Reading a nanobody interface, one change at a time

The target here is S-adenosylmethionine decarboxylase proenzyme, an enzyme of polyamine synthesis, and the chain shown may be only one domain of it. The binder is a nanobody, a single antibody domain that reaches its target through three loops, CDR1, CDR2 and CDR3. Every structure and every outcome below is computed: the verdicts on binding come from scoring predicted interfaces, not from measurement. Whether any of these designs binds in reality is unknown.

Target sequence: MKKVLGEHLIIELYNCDPKILNNKDEIETILKKAAVESGSTVVGSVSHKFSPQGVSVATLIAESHLAIHTWPEHRYAAVDIFTCGDEADPSEAYRYIKDALKAEGWYVREMQRGLHSIQSDRLYLKL
Starting binder sequence: QVQLQESGGGLVQPGGSLRLSCAASGTTFSLFATGWYRQAPGKERELVASIYYSGRIRYAESVEGRFTISRDNVKNTLYLQMNSLKPEDTAMYYCRDLFYQSWGQGTQVTVSS

Predicted structure:
Amino acid sequence: MKKVLGEHLIIELYNCDPKILNNKDEIETILKKAAVESGSTVVGSVSHKFSPQGVSVATLIAESHLAIHTWPEHRYAAVDIFTCGDEADPSEAYRYIKDALKAEGWYVREMQRGLHSIQSDRLYLKL
Amino acid sequence: QVQLQESGGGLVQPGGSLRLSCAASGTTFSLFATGWYRQAPGKERELVASIYYSGRIRYAESVEGRFTISRDNVKNTLYLQMNSLKPEDTAMYYCRDLFYQSWGQGTQVTVSS
Repeated sequence: MKKVLGEHLIIELYNCDPKILNNKDEIETILKKAAVESGSTVVGSVSHKFSPQGVSVATLIAESHLAIHTWPEHRYAAVDIFTCGDEADPSEAYRYIKDALKAEGWYVREMQRGLHSIQSDRLYLKL
Repeated sequence: QVQLQESGGGLVQPGGSLRLSCAASGTTFSLFATGWYRQAPGKERELVASIYYSGRIRYAESVEGRFTISRDNVKNTLYLQMNSLKPEDTAMYYCRDLFYQSWGQGTQVTVSS
């Protein structure tokens, strides 16, 4: 079977509702509800509203985390969803957030996490 | 805050049916993701069925095809229809609000000859 420890979605959301993007409490609630929708358990959350606008939220779940950073002036949000285990489905969290922000465009990258070395492959970082 | 009260448990023969109810108060139930859990003696609580904000439903493998979770928006009530009951289904059944992570008091289901 697979040797994946977690699944990480790195998400661009375009043409979102700027009033929602600039609402700290609503964004935090959206992330908590998205975590629940994915089958995850929320253990904690922090949020911050920037001047003149923009919101950041990080939500810790038993299965890892969700995070969002918003740019209302660009109608854009950057979202991270990292889940571990077989029970959580990060695509359900992504779908919830996308719909809640009323995004009209998106781009999603998926990365599988947890493999440290692969004998048939050579992986190293080059700057 | 949400308040949850289960009902509908009882004693039933193998192969029988029961319908559990969970009355929710404090908010409208359409705003909740909720689930049914059960705990047999000496075991940990386990998820039986859940329904999410989108209306998406998930069942434990052990009950799929036999149990049906549903919501009634008018009555503000969550249901669990349990058919083809087996002795292994004997447990205290709890409803849970998945957002607030609060529990009801539970209702006993006993499947015995």

Residues are numbered in order along each chain, not by an antibody scheme. How does the starting design sit? It leans on a target helix that includes K32, K33, V36 and E37, and reaches a second helix at E92 and Y96. CDR2 does most of the work. The binder's Y52 lies against E37, while Y53 covers K33, V36 and Y96 and bonds to E37 through its backbone. S54 makes two hydrogen bonds to E37, one of them from its own backbone. R56 pairs its charge with E92 and also bonds to the backbone of E37, and R58 bonds to the backbone of E87. From CDR3, L98 touches V36, F99 covers K32 and K33, and Q101 bonds to the backbone of V42.

Each variant below is built on the parent sequence, meaning the best design so far.

Q: I'm tempted to drop Y52W+S54N, two changes in CDR2, from the panel. Would that mean missing a better binder?

A: No, drop it; predicted binding falls by a large margin, and the parent sequence stays. In the parent, Y52 rests on E37 and S54 hydrogen-bonds to the same residue. With W52 and N54 the prediction no longer settles on a trustworthy arrangement, so there are no new contacts to read. Tryptophan is still aromatic and asparagine still polar, so the old contacts alone don't explain the size of the loss.

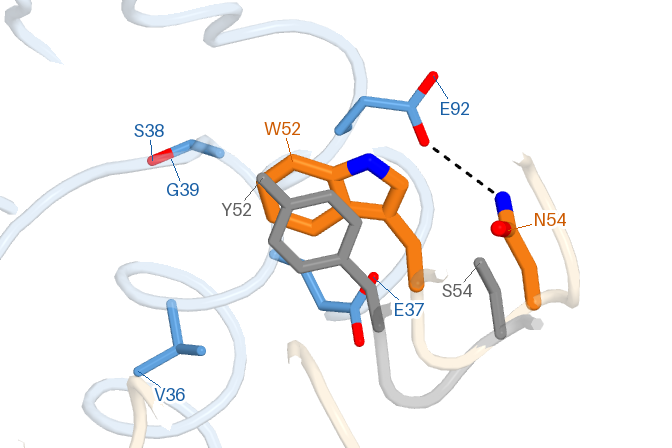
Close-up of Y52W and S54N, old side chains in gray, new ones in orange, and target residues including E37, G39 and E92 in blue. The close-ups each come from a single predicted structure, whose polar contacts are dashed; the text follows the consensus of the predictions, so the two can differ.

Q: Would Y53S+L98H, one change in CDR2 and one in CDR3, be a step backward for this binder?

A: Yes, computed binding worsens greatly, and the parent sequence is kept. Y53 spreads over K33, V36 and Y96 of the target, and L98 touches V36. The variant has no reliable placement on the target. A likely factor is that serine has no ring to cover the surface that tyrosine covers, though L98H changes at the same time and the two can't be separated.

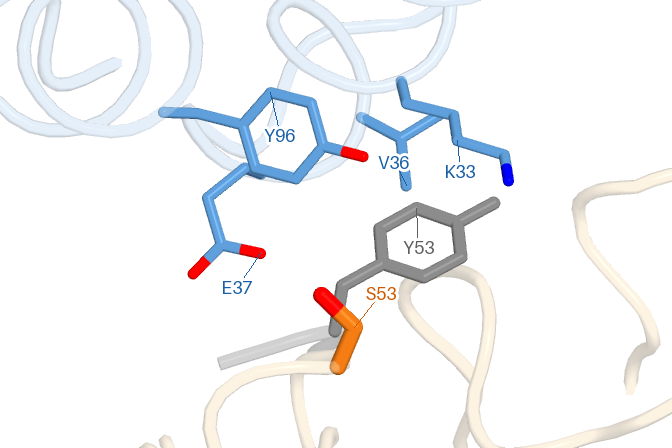
Close-up of Y53S, laid onto the earlier design's pose, with target residues K33, V36, E37 and Y96.

Q: Y53N+R58I+F99T, two changes in CDR2 and one in CDR3: keep or toss, binding-wise?

A: Toss; the model expects much worse binding, so the parent sequence stands. Three contacts are put at risk together: Y53 on K33, V36 and Y96, the R58 side chain's bond to the backbone of E87, and F99 on K32 and K33. The predicted complex loses its definition. All three new side chains are poorer at the old job; isoleucine, for one, can't hydrogen-bond to E87. Which loss matters most is left open.

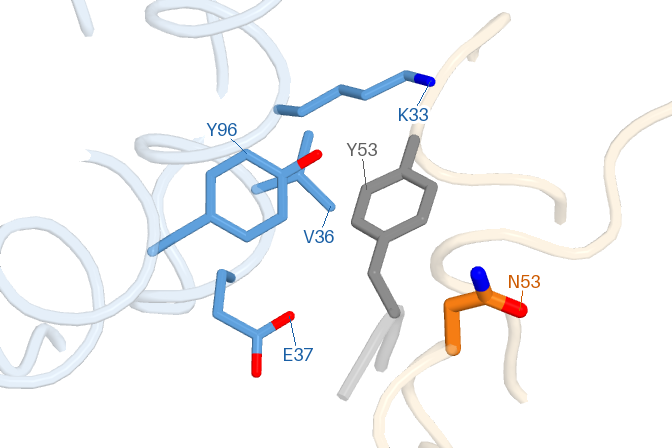
Close-up of Y53N, laid onto the earlier design's pose, with target residues K33, V36, E37 and Y96.

Q: Classify the effect of S54Y+L98Q, a CDR2 change and a CDR3 change, on interface affinity: enhancing, neutral, or detrimental?

A: Neutral, by prediction, so the parent sequence is not replaced. Y54 keeps the backbone bond to E37 and reaches new ground, lying against E37, R95 and Y96 and hydrogen-bonding to D99 and to the backbone of R95. The binder's F32, in CDR1, also moves onto K33, V36 and Y96. Against that, Y53 comes off K33 and V36, R56 no longer lies along E92, and Q98 only grazes V36. Gains and losses plausibly cancel.

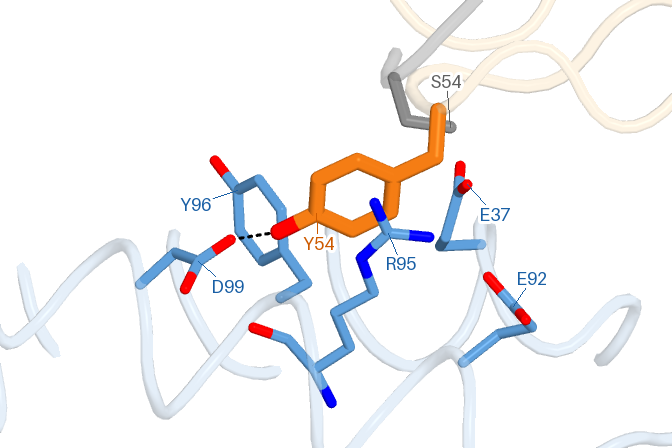
Close-up of S54Y with target residues E37, E92, R95, Y96 and D99.

Q: I'm tempted to drop Y52R+Y53R, neighbors in CDR2, from the panel. Would that mean missing a better binder?

A: No, drop it; predicted binding declines sharply, and the parent sequence remains. Two aromatic side chains go at once, one resting on E37 and the other on K33, V36 and Y96, and the model can't place the result with any assurance. An arginine at 52 might look attractive beside the acidic E37, but one at 53 would face K33, which carries the same charge. That clash may contribute.

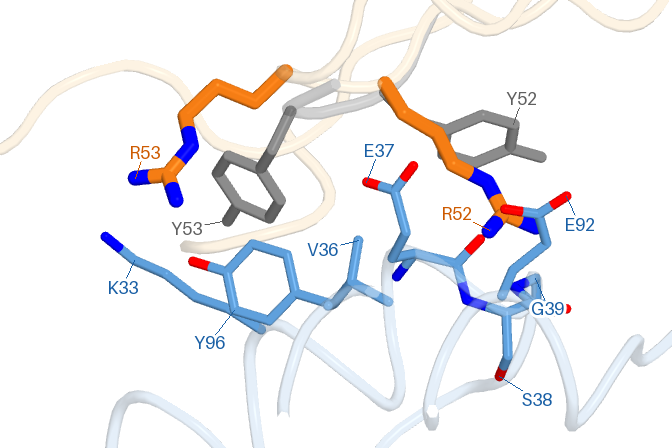
Close-up of Y52R and Y53R, laid onto the earlier design's pose, with target residues including K33, V36, E37 and Y96.

Q: Would I57T+F99Y, a CDR2 change and a CDR3 change, be a step backward for this binder?

A: No, a step forward: predicted binding improves, and both changes are carried into the parent sequence. The contacts say little about why. Position 57 has no lasting contact with the target before or after, and Y99 covers K32 and K33 just as F99 did. The one listed gain is elsewhere, where the unchanged Y52 now also rests on G39. Neither change can be credited alone.

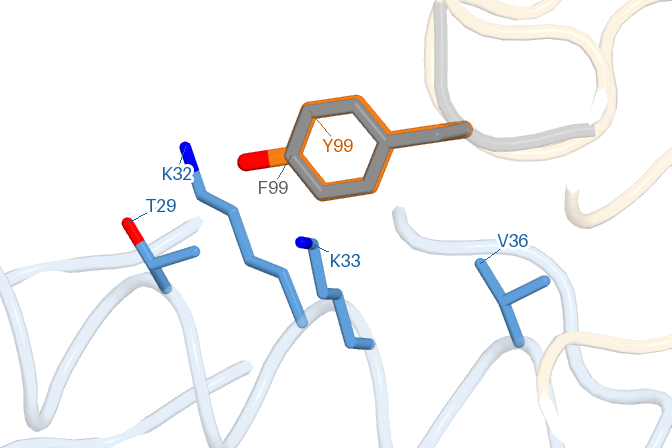
Close-up of F99Y with target residues T29, K32, K33 and V36.

Q: Y53H+R58K+Y99L, two changes in CDR2 and one in CDR3: keep or toss, binding-wise?

A: Keep; the model predicts better binding, and all three changes join the parent sequence. H53 holds the backbone bond to E37 but gives up the tyrosine's cover over K33, V36 and Y96. F32 in CDR1 now fills that role, touching all three, and this handover may be what makes the smaller ring acceptable. K58 keeps the bond to the backbone of E87 and the charge pairing with it, and L99 still covers K32 and K33. The gain belongs to the trio.

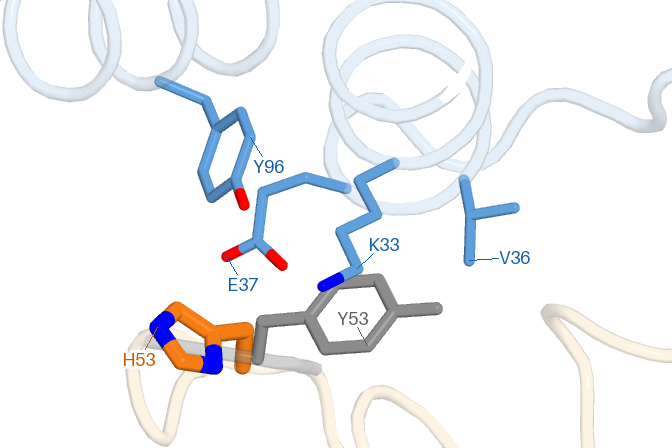
Close-up of Y53H with target residues K33, V36, E37 and Y96.

Q: Classify the effect of F29E+L31I, both in CDR1, on interface affinity: enhancing, neutral, or detrimental?

A: Neutral, as computed, and the parent sequence is unchanged. Neither position has a lasting contact with the target, before or after. Swapping a greasy ring for an acid at 29 is a drastic change in chemistry, yet with no target residue close by there is probably little for it to disturb.

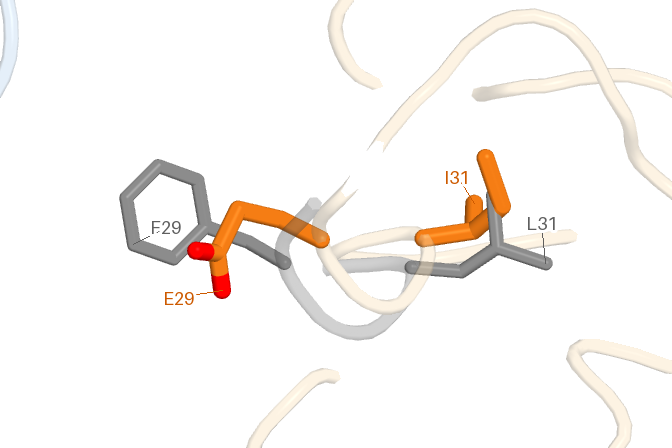
Close-up of F29E and L31I, with no target residue near enough to be drawn.

Q: I'm tempted to drop A33I+Q101F, a CDR1 change and a CDR3 change, from the panel. Would that mean missing a better binder?

A: No, drop it; binding is predicted to be far weaker, and the parent sequence holds. A33 makes only slight contact with V36, while the Q101 side chain bonds to the backbone of V42. The variant gives no dependable interface. Phenylalanine's side chain can't make a hydrogen bond like that, a plausible part of the loss, but the bulkier I33 arrives with it.

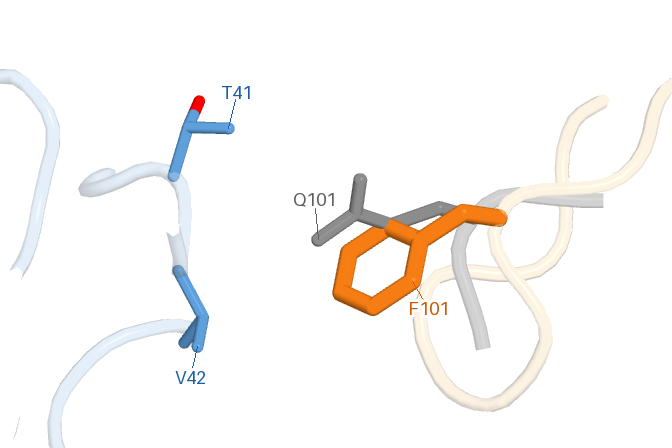
Close-up of Q101F, laid onto the earlier design's pose, with target residues T41 and V42.

Q: Would L31I+L98F, a CDR1 change and a CDR3 change, be a step backward for this binder?

A: Yes, modelled binding worsens greatly, and the parent sequence stays in place. L31 has no lasting target contact and L98 merely brushes V36, so the contacts don't explain so large a drop. L31I was harmless alongside F29E, which points suspicion at L98F, but no variant tests that change alone.

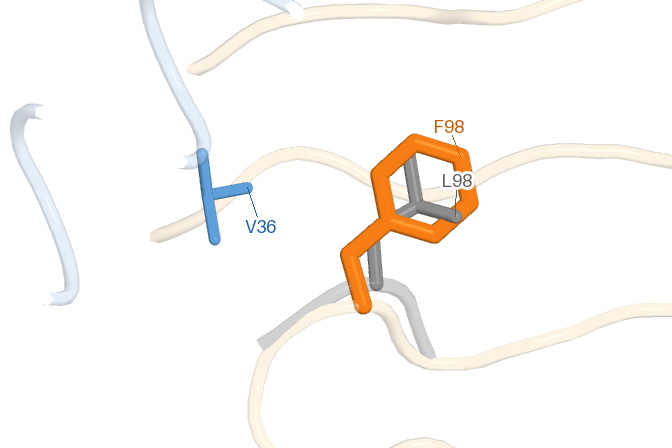
Close-up of L98F, laid onto the earlier design's pose, with target residue V36.

Q: S54N+K58G+L98Q, two changes in CDR2 and one in CDR3: keep or toss, binding-wise?

A: Toss; expected binding is far worse, and the parent sequence is retained. S54 has its two hydrogen bonds to E37, and K58 has a bond to the backbone of E87 plus a charge pairing with it. Once changed, the binder has no clear predicted seat. Glycine has no side chain, so both K58 contacts must go, which probably hurts. How much N54 or Q98 adds is unknown.

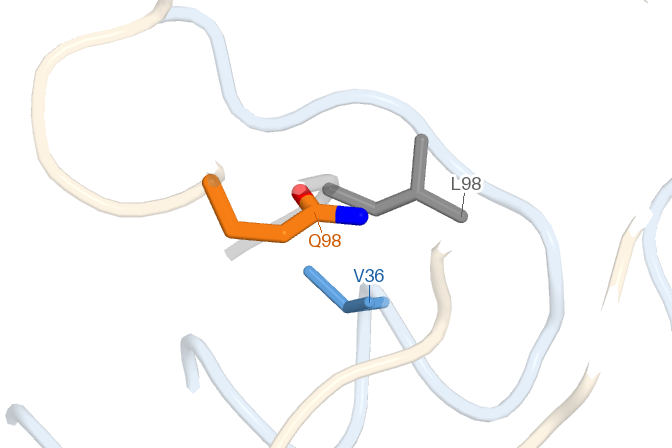
Close-up of L98Q, laid onto the earlier design's pose, with target residue V36.

Q: Classify the effect of Y52R+S54A+L98I, two changes in CDR2 and one in CDR3, on interface affinity: enhancing, neutral, or detrimental?

A: Detrimental, and strongly so in the prediction; the parent sequence is kept. Y52 rests on E37 and G39, S54 bonds to E37, and L98 lightly meets V36. None of these can be traced with confidence in the variant. Alanine's side chain can't hydrogen-bond to E37, one likely cost among three simultaneous changes.

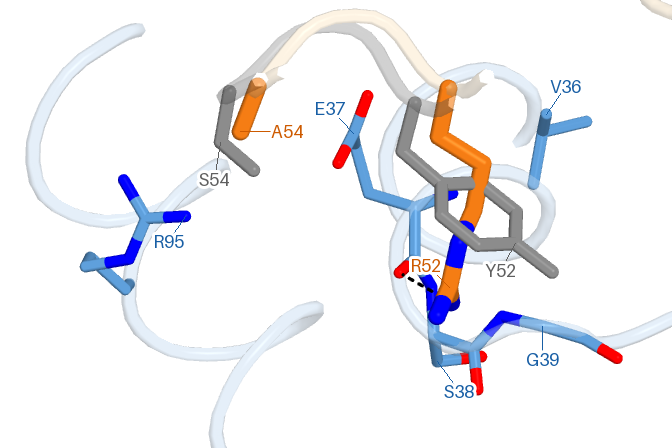
Close-up of Y52R and S54A with target residues including V36, E37, G39 and R95.

Q: I'm tempted to drop Y52N+L99D, a CDR2 change and a CDR3 change, from the panel. Would that mean missing a better binder?

A: No, drop it; predicted binding falls steeply, and the parent sequence goes on as before. Y52 covers E37 and G39, and L99 covers K32 and K33. By charge alone, an aspartate should suit two lysines. Yet the prediction loses its hold on the interface, perhaps because a small acid can't replace the greasy surface of leucine. The loss of Y52 is mixed in with this.

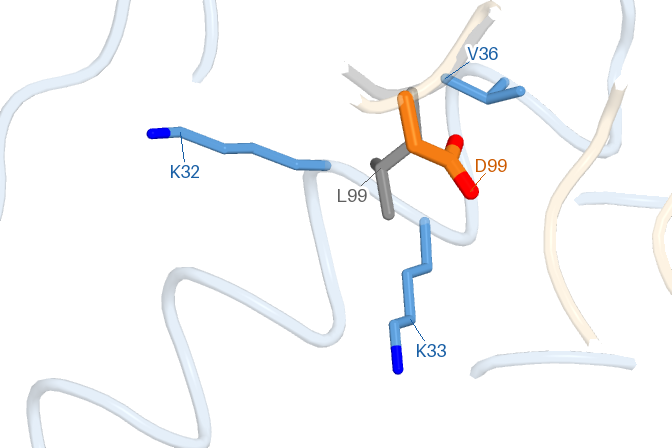
Close-up of L99D, laid onto the earlier design's pose, with target residues K32, K33 and V36.

Q: Would F29E+Y100R, a CDR1 change and a CDR3 change, be a step backward for this binder?

A: No, a step forward: computed binding improves, and both changes enter the parent sequence. Neither residue has a lasting contact with the target, before or after, so the contacts offer no explanation. F29E was neutral beside L31I, which hints that Y100R matters more, but it is never tried alone.

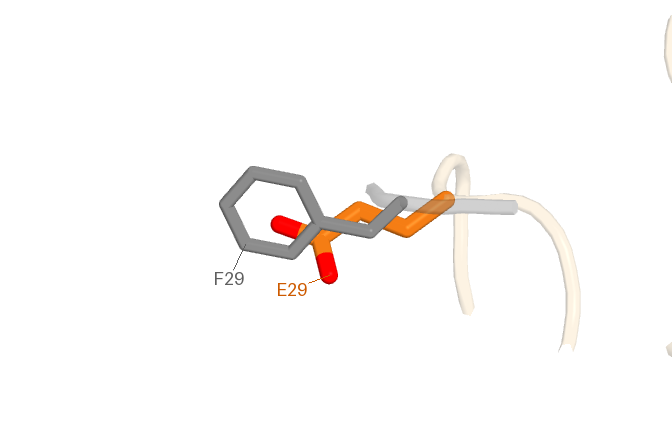
Close-up of F29E, with no target residue near enough to be drawn.

Q: S54E+R56N, both in CDR2: keep or toss, binding-wise?

A: Toss; predicted binding is far worse, and the parent sequence is untouched. This time the new contacts can be read. E54 keeps its backbone bond to E37 but sets a negative charge near that residue's own. N56 only skims E37, losing the arginine's bond to the E37 backbone and its charge pairing with E92. Charge is the likely common thread: one change adds a repulsion and the other removes an attraction.

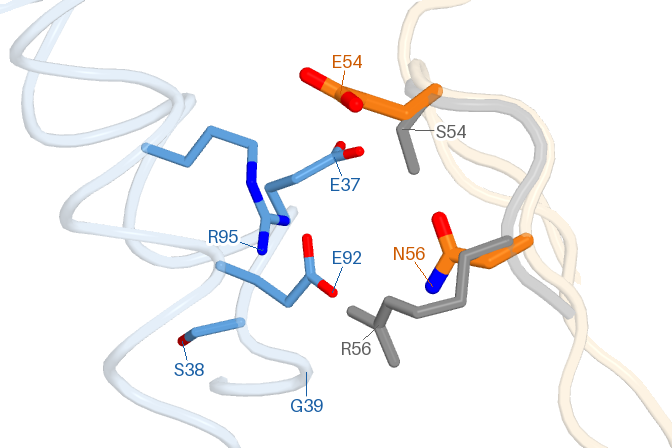
Close-up of S54E and R56N with target residues including E37, G39, E92 and R95.

Q: Classify the effect of S30P+L31I, both in CDR1, on interface affinity: enhancing, neutral, or detrimental?

A: Neutral, according to the model, so the parent sequence is not updated. Neither position has a lasting target contact with either residue. K58 loses its charge pairing with E87 in this prediction, yet the outcome hardly moves, which suggests that this pairing alone is not decisive.

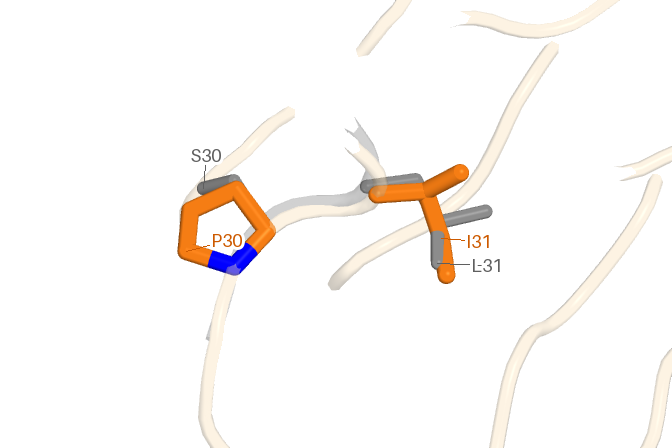
Close-up of S30P and L31I, with no target residue near enough to be drawn.

Q: I'm tempted to drop S30P+T34A, again both in CDR1, from the panel. Would that mean missing a better binder?

A: No, it is predicted to bind about the same, and the parent sequence stays. Positions 30 and 34 have no lasting contact with the target before or after, so there is little at the interface for these changes to alter.

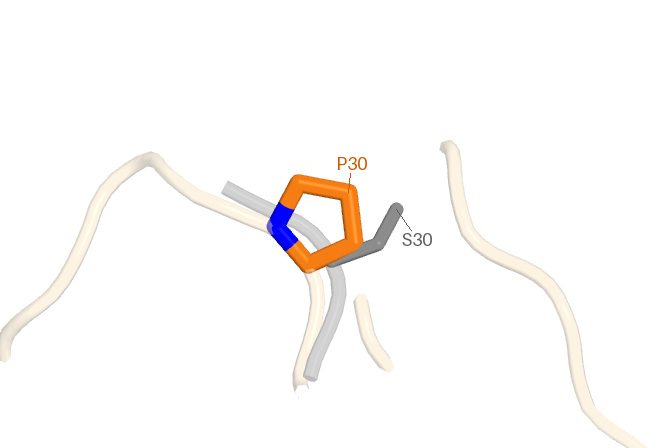
Close-up of S30P, with no target residue near enough to be drawn.

So which design comes out on top? It is the parent sequence carrying F29E, Y53H, I57T, R58K, F99L and Y100R relative to the start, and it is predicted to bind far better than the starting design.

Final binder sequence: QVQLQESGGGLVQPGGSLRLSCAASGTTESLFATGWYRQAPGKERELVASIYHSGRTKYAESVEGRFTISRDNVKNTLYLQMNSLKPEDTAMYYCRDLLRQSWGQGTQVTVSS

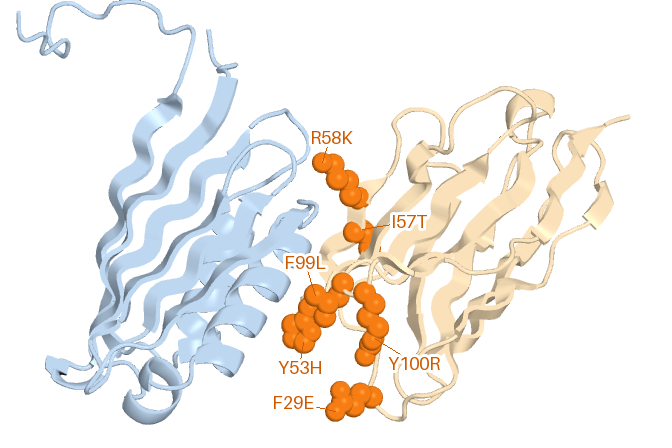
The whole final complex, target in pale blue and binder in pale orange, with the side chains that differ from the start as orange spheres.

What, then, does this target want from a binder? The predictions favor a CDR2 built around E37. Tyrosine at 52 is worth keeping, since tryptophan, arginine and asparagine all appear in variants that fall far behind, though always with other changes. Serine at 54 is the safest choice: asparagine, alanine and glutamate sit in losing combinations, while tyrosine breaks even alongside L98Q. Position 53 favors an aromatic ring, tyrosine or histidine, over serine, asparagine or arginine. Histidine comes with F32 covering K33, V36 and Y96, so F32 deserves protection too.

Near the acidic residues E87 and E92, positive side chains fit: arginine at 56, and lysine or arginine at 58. Facing K32 and K33, position 99 favors a sizable greasy or aromatic side chain, whether phenylalanine, tyrosine or leucine, over threonine or aspartate. Glutamine at 101 keeps a bond to the backbone of V42. Leucine at 98 is best left alone, for reasons the contacts don't show.

What should be avoided? Chiefly a negative charge beside E37, and side chains too small or too polar to cover the helix. Positions 29, 30, 31 and 34 have no lasting contact and tolerate the changes tried there, while arginine at 100 belongs to a winning pair for reasons still unclear. Because every variant combines changes, these lessons are leanings to test, not rules.